# A nanobody interface with a WbuC cupin domain

Target, a WbuC cupin fold metalloprotein from Lentisphaerota: MKIIDHEKLEELGALAVQAPRKRTHCNLHESLDAPIQRLCVTGEKETVFPPHRHRDKWELSVILKGRASVYIYHEDGSVKESFEMIPGGEALSAIEIPEGIWHNYVFRESGTTLLEVKKGPFTPIAPEDTAPFAGVKPA

Starting nanobody (VHH): EVQLVESGGGLVQAGGSLRLFCAASGFTISDDYTAWLRQAPGKRREWVALIITDGETAYADSVKDRFTISRDNAKNTVSLQMNSLKPEDTAIYFCARYDGGIYELWGQGTQVTVSS

Predicted structure:
Amino acid sequence: MKIIDHEKLEELGALAVQAPRKRTHCNLHESLDAPIQRLCVTGEKETVFPPHRHRDKWELSVILKGRASVYIYHEDGSVKESFEMIPGGEALSAIEIPEGIWHNYVFRESGTTLLEVKKGPFTPIAPEDTAPFAGVKPA
Amino acid sequence: EVQLVESGGGLVQAGGSLRLFCAASGFTISDDYTAWLRQAPGKRREWVALIITDGETAYADSVKDRFTISRDNAKNTVSLQMNSLKPEDTAIYFCARYDGGIYELWGQGTQVTVSS
């Protein structure tokens, strides 16, 4: 049994602040071979998530804490759509991104945590599937 | 300075074995994910193996059961053992620091040529 409670979310926030890249993750899947990947990603407002795509994997993201924006891009790098993510509010609590869709997240609060669920097994993103255009940095 | 340097490439006959090394300087290799990628003539650079911070590994289907990635924390190196080599494994092999979709730091590459 793996539990993500308030204390765990606070722990992940502290780790993210201390990390060189201002980001930490907590794997819930038992191994990289798992048929469904499940992980938490916690970060800061300055954390960088470059736009990328998963050619053969859907990605479900559920916001557990904080505030994030999700951006959907056209192939040319222009923004197609954007959404605000906030737990239990008027904004999205969750989004499922289909295969092949260019996207990224921008965290708007310290210690923002997303629960991500993806088709497994784990594969790194190919170099051509990470775009050179960066997400918007918060002010 | 922060860099990765590959070594161990060469010419080998089909069915043979080769071991590549990736030496890190300026950072601790076990703090990051390390990937091996390859680029065959006229093709895109493709990943072949990955080792993550806790030592778990992942492999592309084309090399699974033939290639083994490992890390030596004392020597600050990652290696790629390549067995049962085929002509289609001919490529320049690169190691790279990988972080959530970003390939931040690349080595210069080492040539592997598999003759039939």

The site consists mostly of target loops. The stretch from F122 to T130 meets the binder's framework, CDR2 and CDR3, while target S31 and L32 face CDR2. Target R21 and R23 attract acidic binder residues, and target H25 and P50 make further contacts. Residues are numbered sequentially along each chain, without an antibody numbering scheme.

All structures, and all judgments of stronger, weaker or unchanged binding, come from computation rather than measurement. Each design is built on the parent sequence, the best so far, and compared with it.

## Contacts across the three CDRs

The first design changes Y to F at position 33 and T to R at position 57, and its predicted affinity is about the same as the starting sequence's. Binder Y33 touches and hydrogen-bonds to target H25, whereas F33, lacking the hydroxyl, finds no lasting partner. Position 57 only grazes target L32 with either side chain. The H25 contact appears dispensable, and the parent sequence is kept.

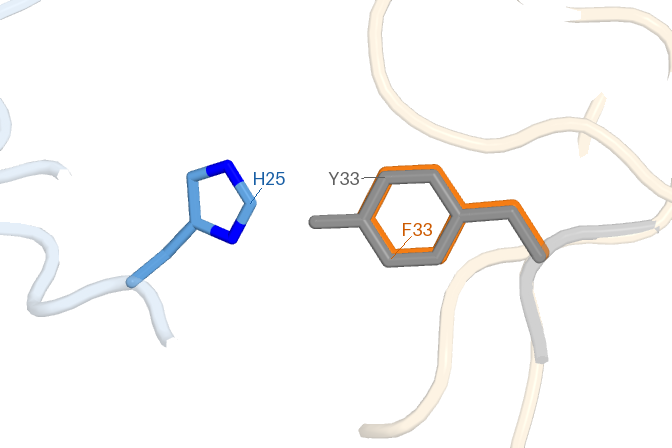
Y to F at position 33 near target H25, with the old side chain gray, the new one orange and target residues blue. Each close-up shows one of several predicted models, with close polar atoms joined by dashes; a bond that most other predictions lack is treated as absent in the text.

With R to N at position 97 and Y to G at position 103, the modelled complex binds less tightly. N97 replaces a like-charge pairing with target R21 by a hydrogen bond, but G103 loses the tyrosine's hydrogen bond to the target I125 backbone and its packing against I125 and P127. The pose shifts, and binder D99 leaves R21. Losing the ring may outweigh any relief of repulsion.

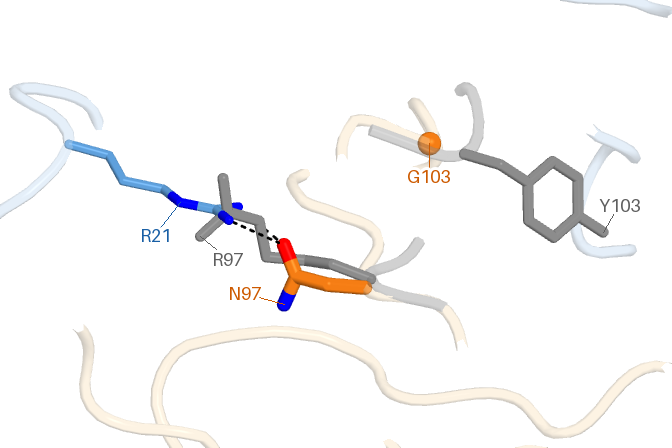
Y to G at position 103 and R to N at position 97 with target R21, the old binder laid onto the new pose.

Engineered into the parent sequence, L to A at position 50 and E to D at position 56 are predicted to loosen binding. Alanine scarcely reaches target F122, which leucine lies against. Aspartate keeps the backbone hydrogen bond and packing with target L32 but loses S31. Both side chains may simply be too short.

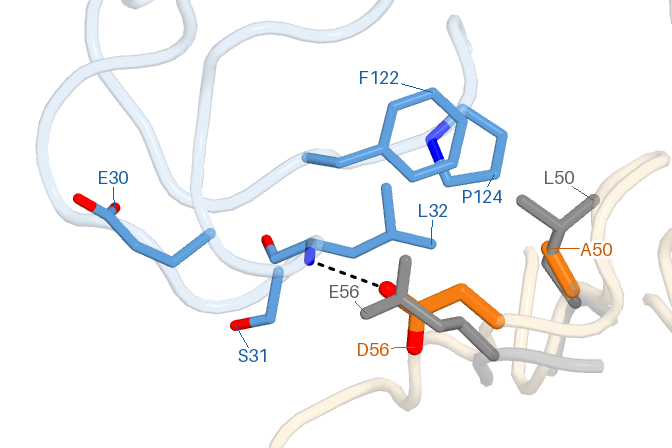
E to D at position 56 and L to A at position 50, with target S31, L32, F122 and P124.

## CDR3 between R21 and the P124 loop

In this binder, Y to T at position 98 with E to Y at position 104 reduces predicted binding. T98 retains neither the tyrosine's contact with target P124 nor its hydrogen bond to the I125 backbone. Y104 rests against target R21 but cannot form a salt bridge, and binder D32 loses its own bridge to R21. Either side of CDR3 could account for the decline.

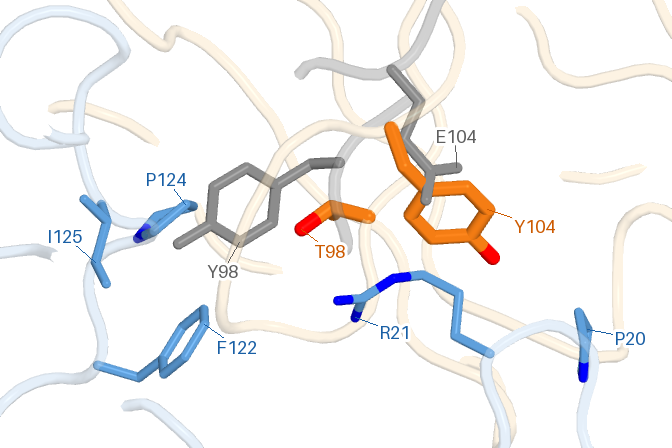
E to Y at position 104 and Y to T at position 98, with target R21, P124 and I125.

Changing D to M at position 99 and Y to F at position 103 leaves computed affinity about the same, so the parent sequence stays. M99 gives up salt bridges to target R21 and R23 but touches R21 and hydrogen-bonds to it through the backbone. F103 loses the bond to target I125 yet lies against P124 and P127. The ring at 103 seems to matter more than its hydroxyl.

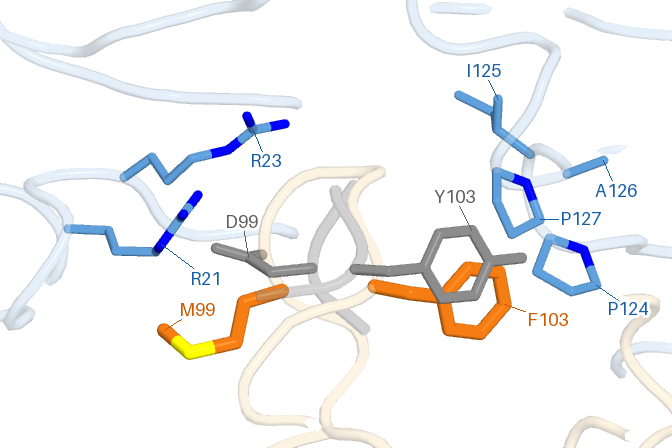
Y to F at position 103 and D to M at position 99, with target R21, R23, P124 and P127.

A design with Y to R at position 98 and Y to N at position 103 is predicted to bind far less tightly. It yields no reliable pose, so its contacts are unknown. Both rings that meet target P124 to P127 are gone, and polar replacements probably suit this proline-rich surface poorly.

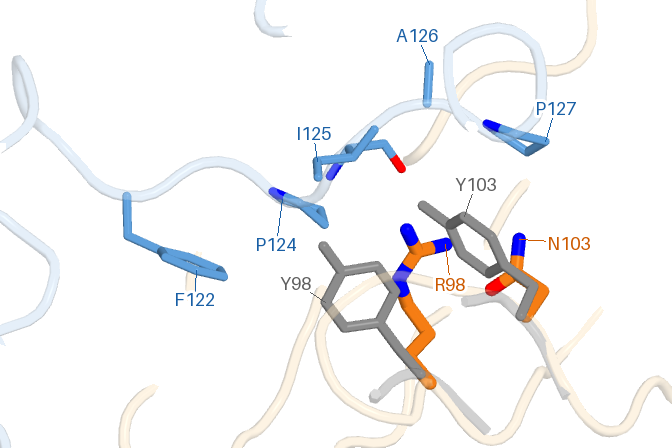
Y to N at position 103 and Y to R at position 98, laid onto the parent sequence's pose, with target P124, I125 and P127.

## CDR2 beside L32 and F122

Introducing L to R at position 50 and T to K at position 57 greatly loosens modelled binding, again without a trustworthy pose. The first design tolerated a positive charge at 57, so the likelier culprit is R50, which puts a charge where leucine meets the nonpolar ring of target F122.

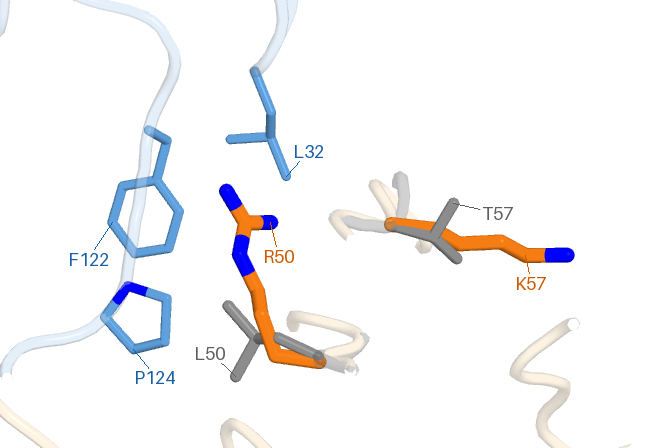
L to R at position 50 and T to K at position 57, laid onto the parent sequence's pose, with target L32, F122 and P124.

Together, D to I at position 32 and E to K at position 56 reduce predicted binding. Binder I32 forfeits the salt bridge to target R21, while K56 loses target S31 and the L32 backbone bond, only brushing L32. A new salt bridge from binder K64 to target D33 apparently does not compensate.

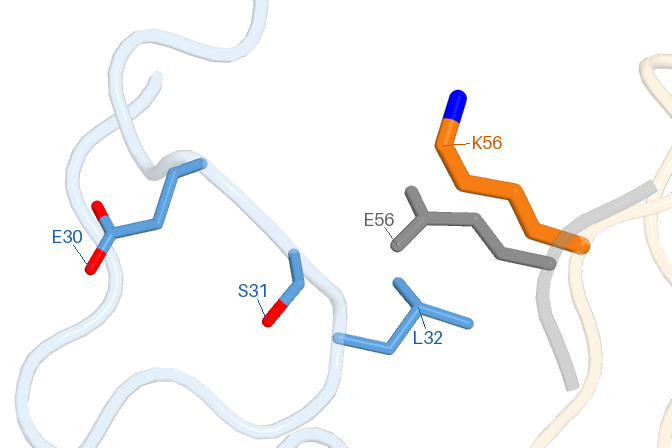
E to K at position 56, with target E30, S31 and L32.

With E to N at position 56 and E to Q at position 104, expected affinity is lower. N56 still touches target L32 but loses its backbone bond and S31. Q104 reduces the salt bridge with target R21 to a neutral hydrogen bond. Amides seem to be imperfect substitutes for one or both glutamates.

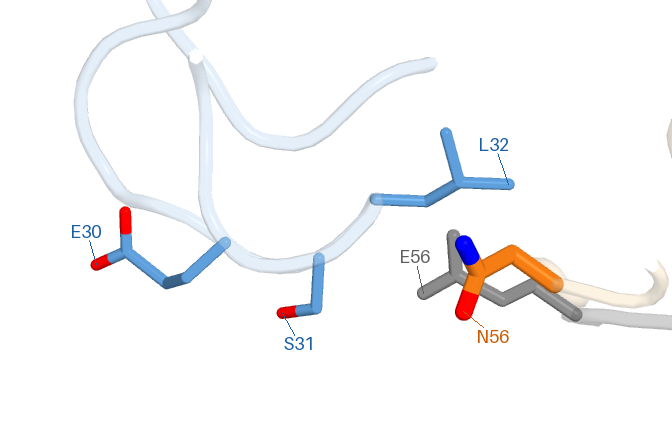
E to N at position 56, with target E30, S31 and L32.

The design with L to I at position 50 and T to P at position 53 binds more tightly in the model and becomes the parent sequence. The β-branched I50 reaches target P124 as well as F122, and binder Y33 now also meets F122. Position 53 has no persistent target contact before or after. Fuller nonpolar packing is a plausible cause, though proline may also stiffen CDR2.

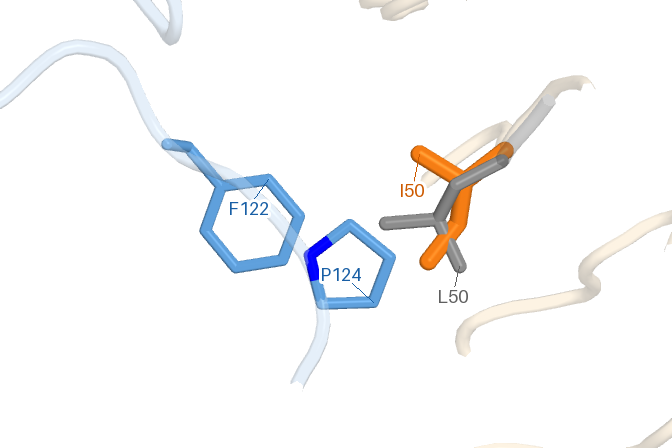
L to I at position 50, with target F122 and P124.

## The CDR3 loop and the end of CDR2

Engineered into this parent sequence, G to I at position 101 and I to T at position 102 tighten predicted binding, and both are carried forward. I101 keeps glycine's backbone hydrogen bond to target T130 and adds a side chain against target P50 and H52. T102 largely relinquishes P50, and binder D99 gains a backbone bond to target R23. The nonpolar bulk thus moves one position, where it seems to fit better.

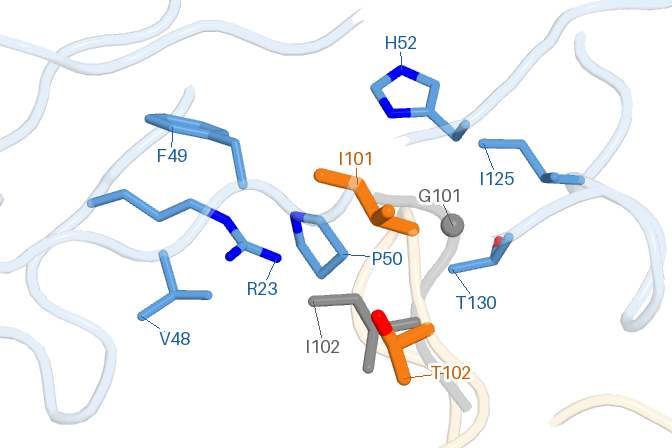
G to I at position 101 and I to T at position 102, with target F49, P50, H52 and T130.

Combining E to D at position 56 with A to F at position 58 sharply reduces computed binding. F58 presses against target L32, which alanine hardly touched, while D56 loses all of glutamate's hold on that residue. Since aspartate kept its L32 contacts in the third design, the large ring may be crowding it out.

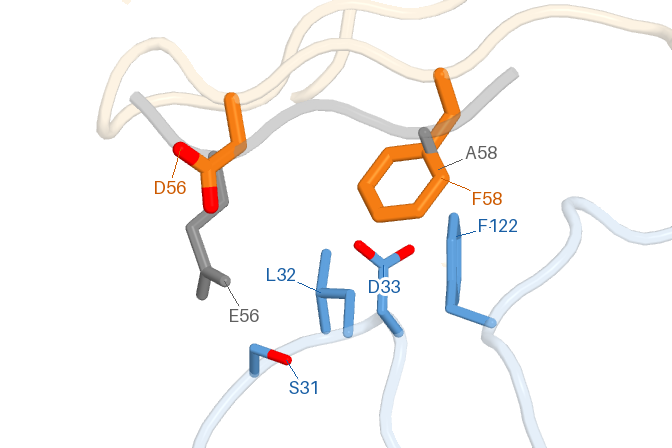
A to F at position 58 and E to D at position 56, with target S31, L32 and F122.

After R to P at position 97 and Y to M at position 103, predicted affinity is far lower. P97 touches target R21 without repelling it, but M103 keeps only P127 and loses I125. Binder L37 and W47 also lose target P127 and T123, respectively. Proline may distort the base of CDR3, and flexible methionine may be a poor replacement for a ring.

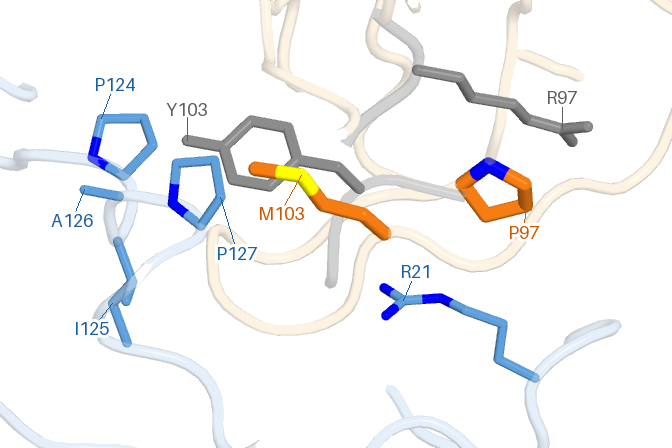
Y to M at position 103 and R to P at position 97, with target R21, I125 and P127.

With R to Y at position 97 and Y to K at position 98, the complex is expected to bind much less tightly, and no dependable pose emerges. Lysine removes the ring that lay against target P124, as threonine and arginine did earlier. Position 97 could also contribute, since every design that removes its apparent repulsion with target R21 fares worse.

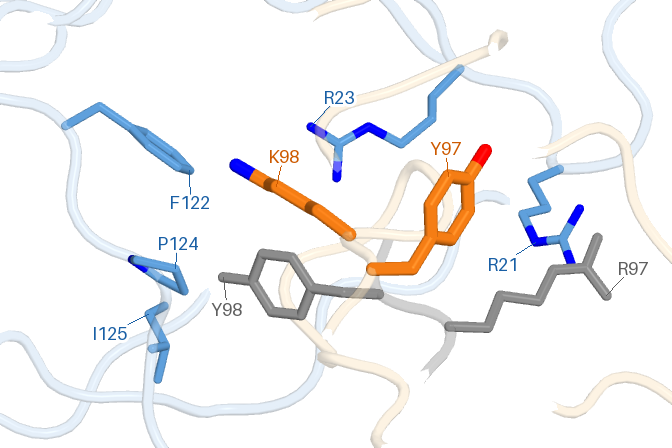
Y to K at position 98 and R to Y at position 97, with target R21, P124 and I125.

## The edges of the L32 and F122 patch

In this binder, Y to N at position 33 with I to V at position 52 boosts predicted binding, giving a new parent sequence. N33 drops the tyrosine's contact with target F122, V52 touches target L32 as isoleucine did, and binder D99 loses its salt bridge to R21. These contacts do not explain the gain.

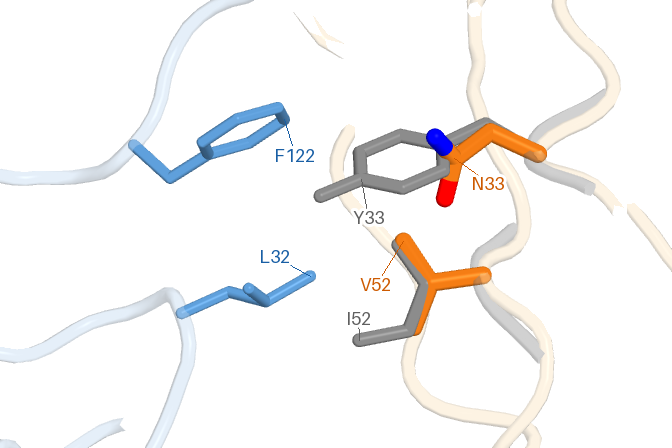
I to V at position 52 and Y to N at position 33, with target L32 and F122.

With V to F at position 52 and D to S at position 99, modelled affinity is lower. F52 reaches target F122 as well as L32, but binder I50 loses P124, and E56 loses S31 and its L32 backbone bond. S99 keeps the R21 contact and R23 backbone bond but lacks the R23 salt bridge. Because methionine was tolerated at 99, crowding by F52 may matter more than the lost charge.

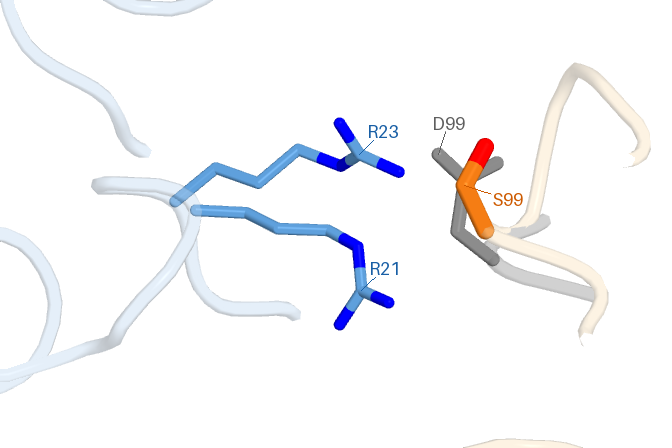
D to S at position 99, with target R21 and R23.

## What the target asks of a binder

The best design carries N33, I50, V52, P53, I101 and T102. It has a confidently modelled interface and is predicted to bind far better than the starting nanobody.

Final sequence: EVQLVESGGGLVQAGGSLRLFCAASGFTISDDNTAWLRQAPGKRREWVAIIVPDGETAYADSVKDRFTISRDNAKNTVSLQMNSLKPEDTAIYFCARYDGITYELWGQGTQVTVSS

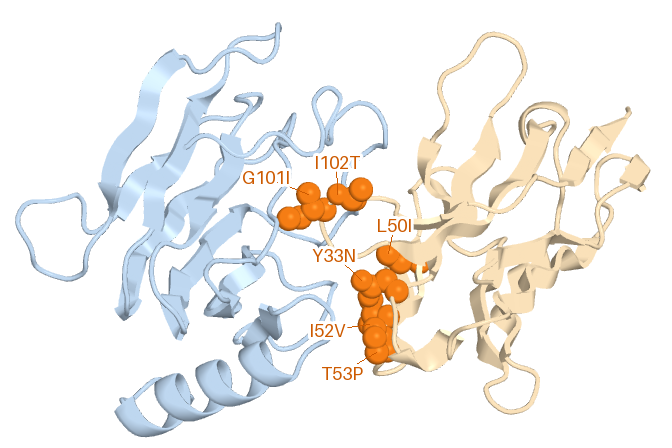
The whole final complex, with the target pale blue, the binder pale orange and side chains that differ from the start as orange spheres.

Because edits came in pairs, individual preferences are inferences. The predictions favor nonpolar coverage of target F122 to P127: tyrosine at binder position 98, an aromatic ring at 103 and isoleucine at 50, supported by the untested framework residues L37, W47 and W106. They also favor isoleucine at 101, against target F49, P50 and H52, and a compact aliphatic residue at 52, against target L32.

Among polar contacts, the predictions favor glutamate at binder position 56 for the target L32 backbone, and acids at 32 and 104 for target R21. Binder D99 pairs with target R23, though its charge appears less essential, and R97 is best kept despite its proximity to R21. The changes to avoid are a positive charge at 50 or 98, loss of either CDR3 ring, replacement of E56, and bulky aromatics at 52 or 58.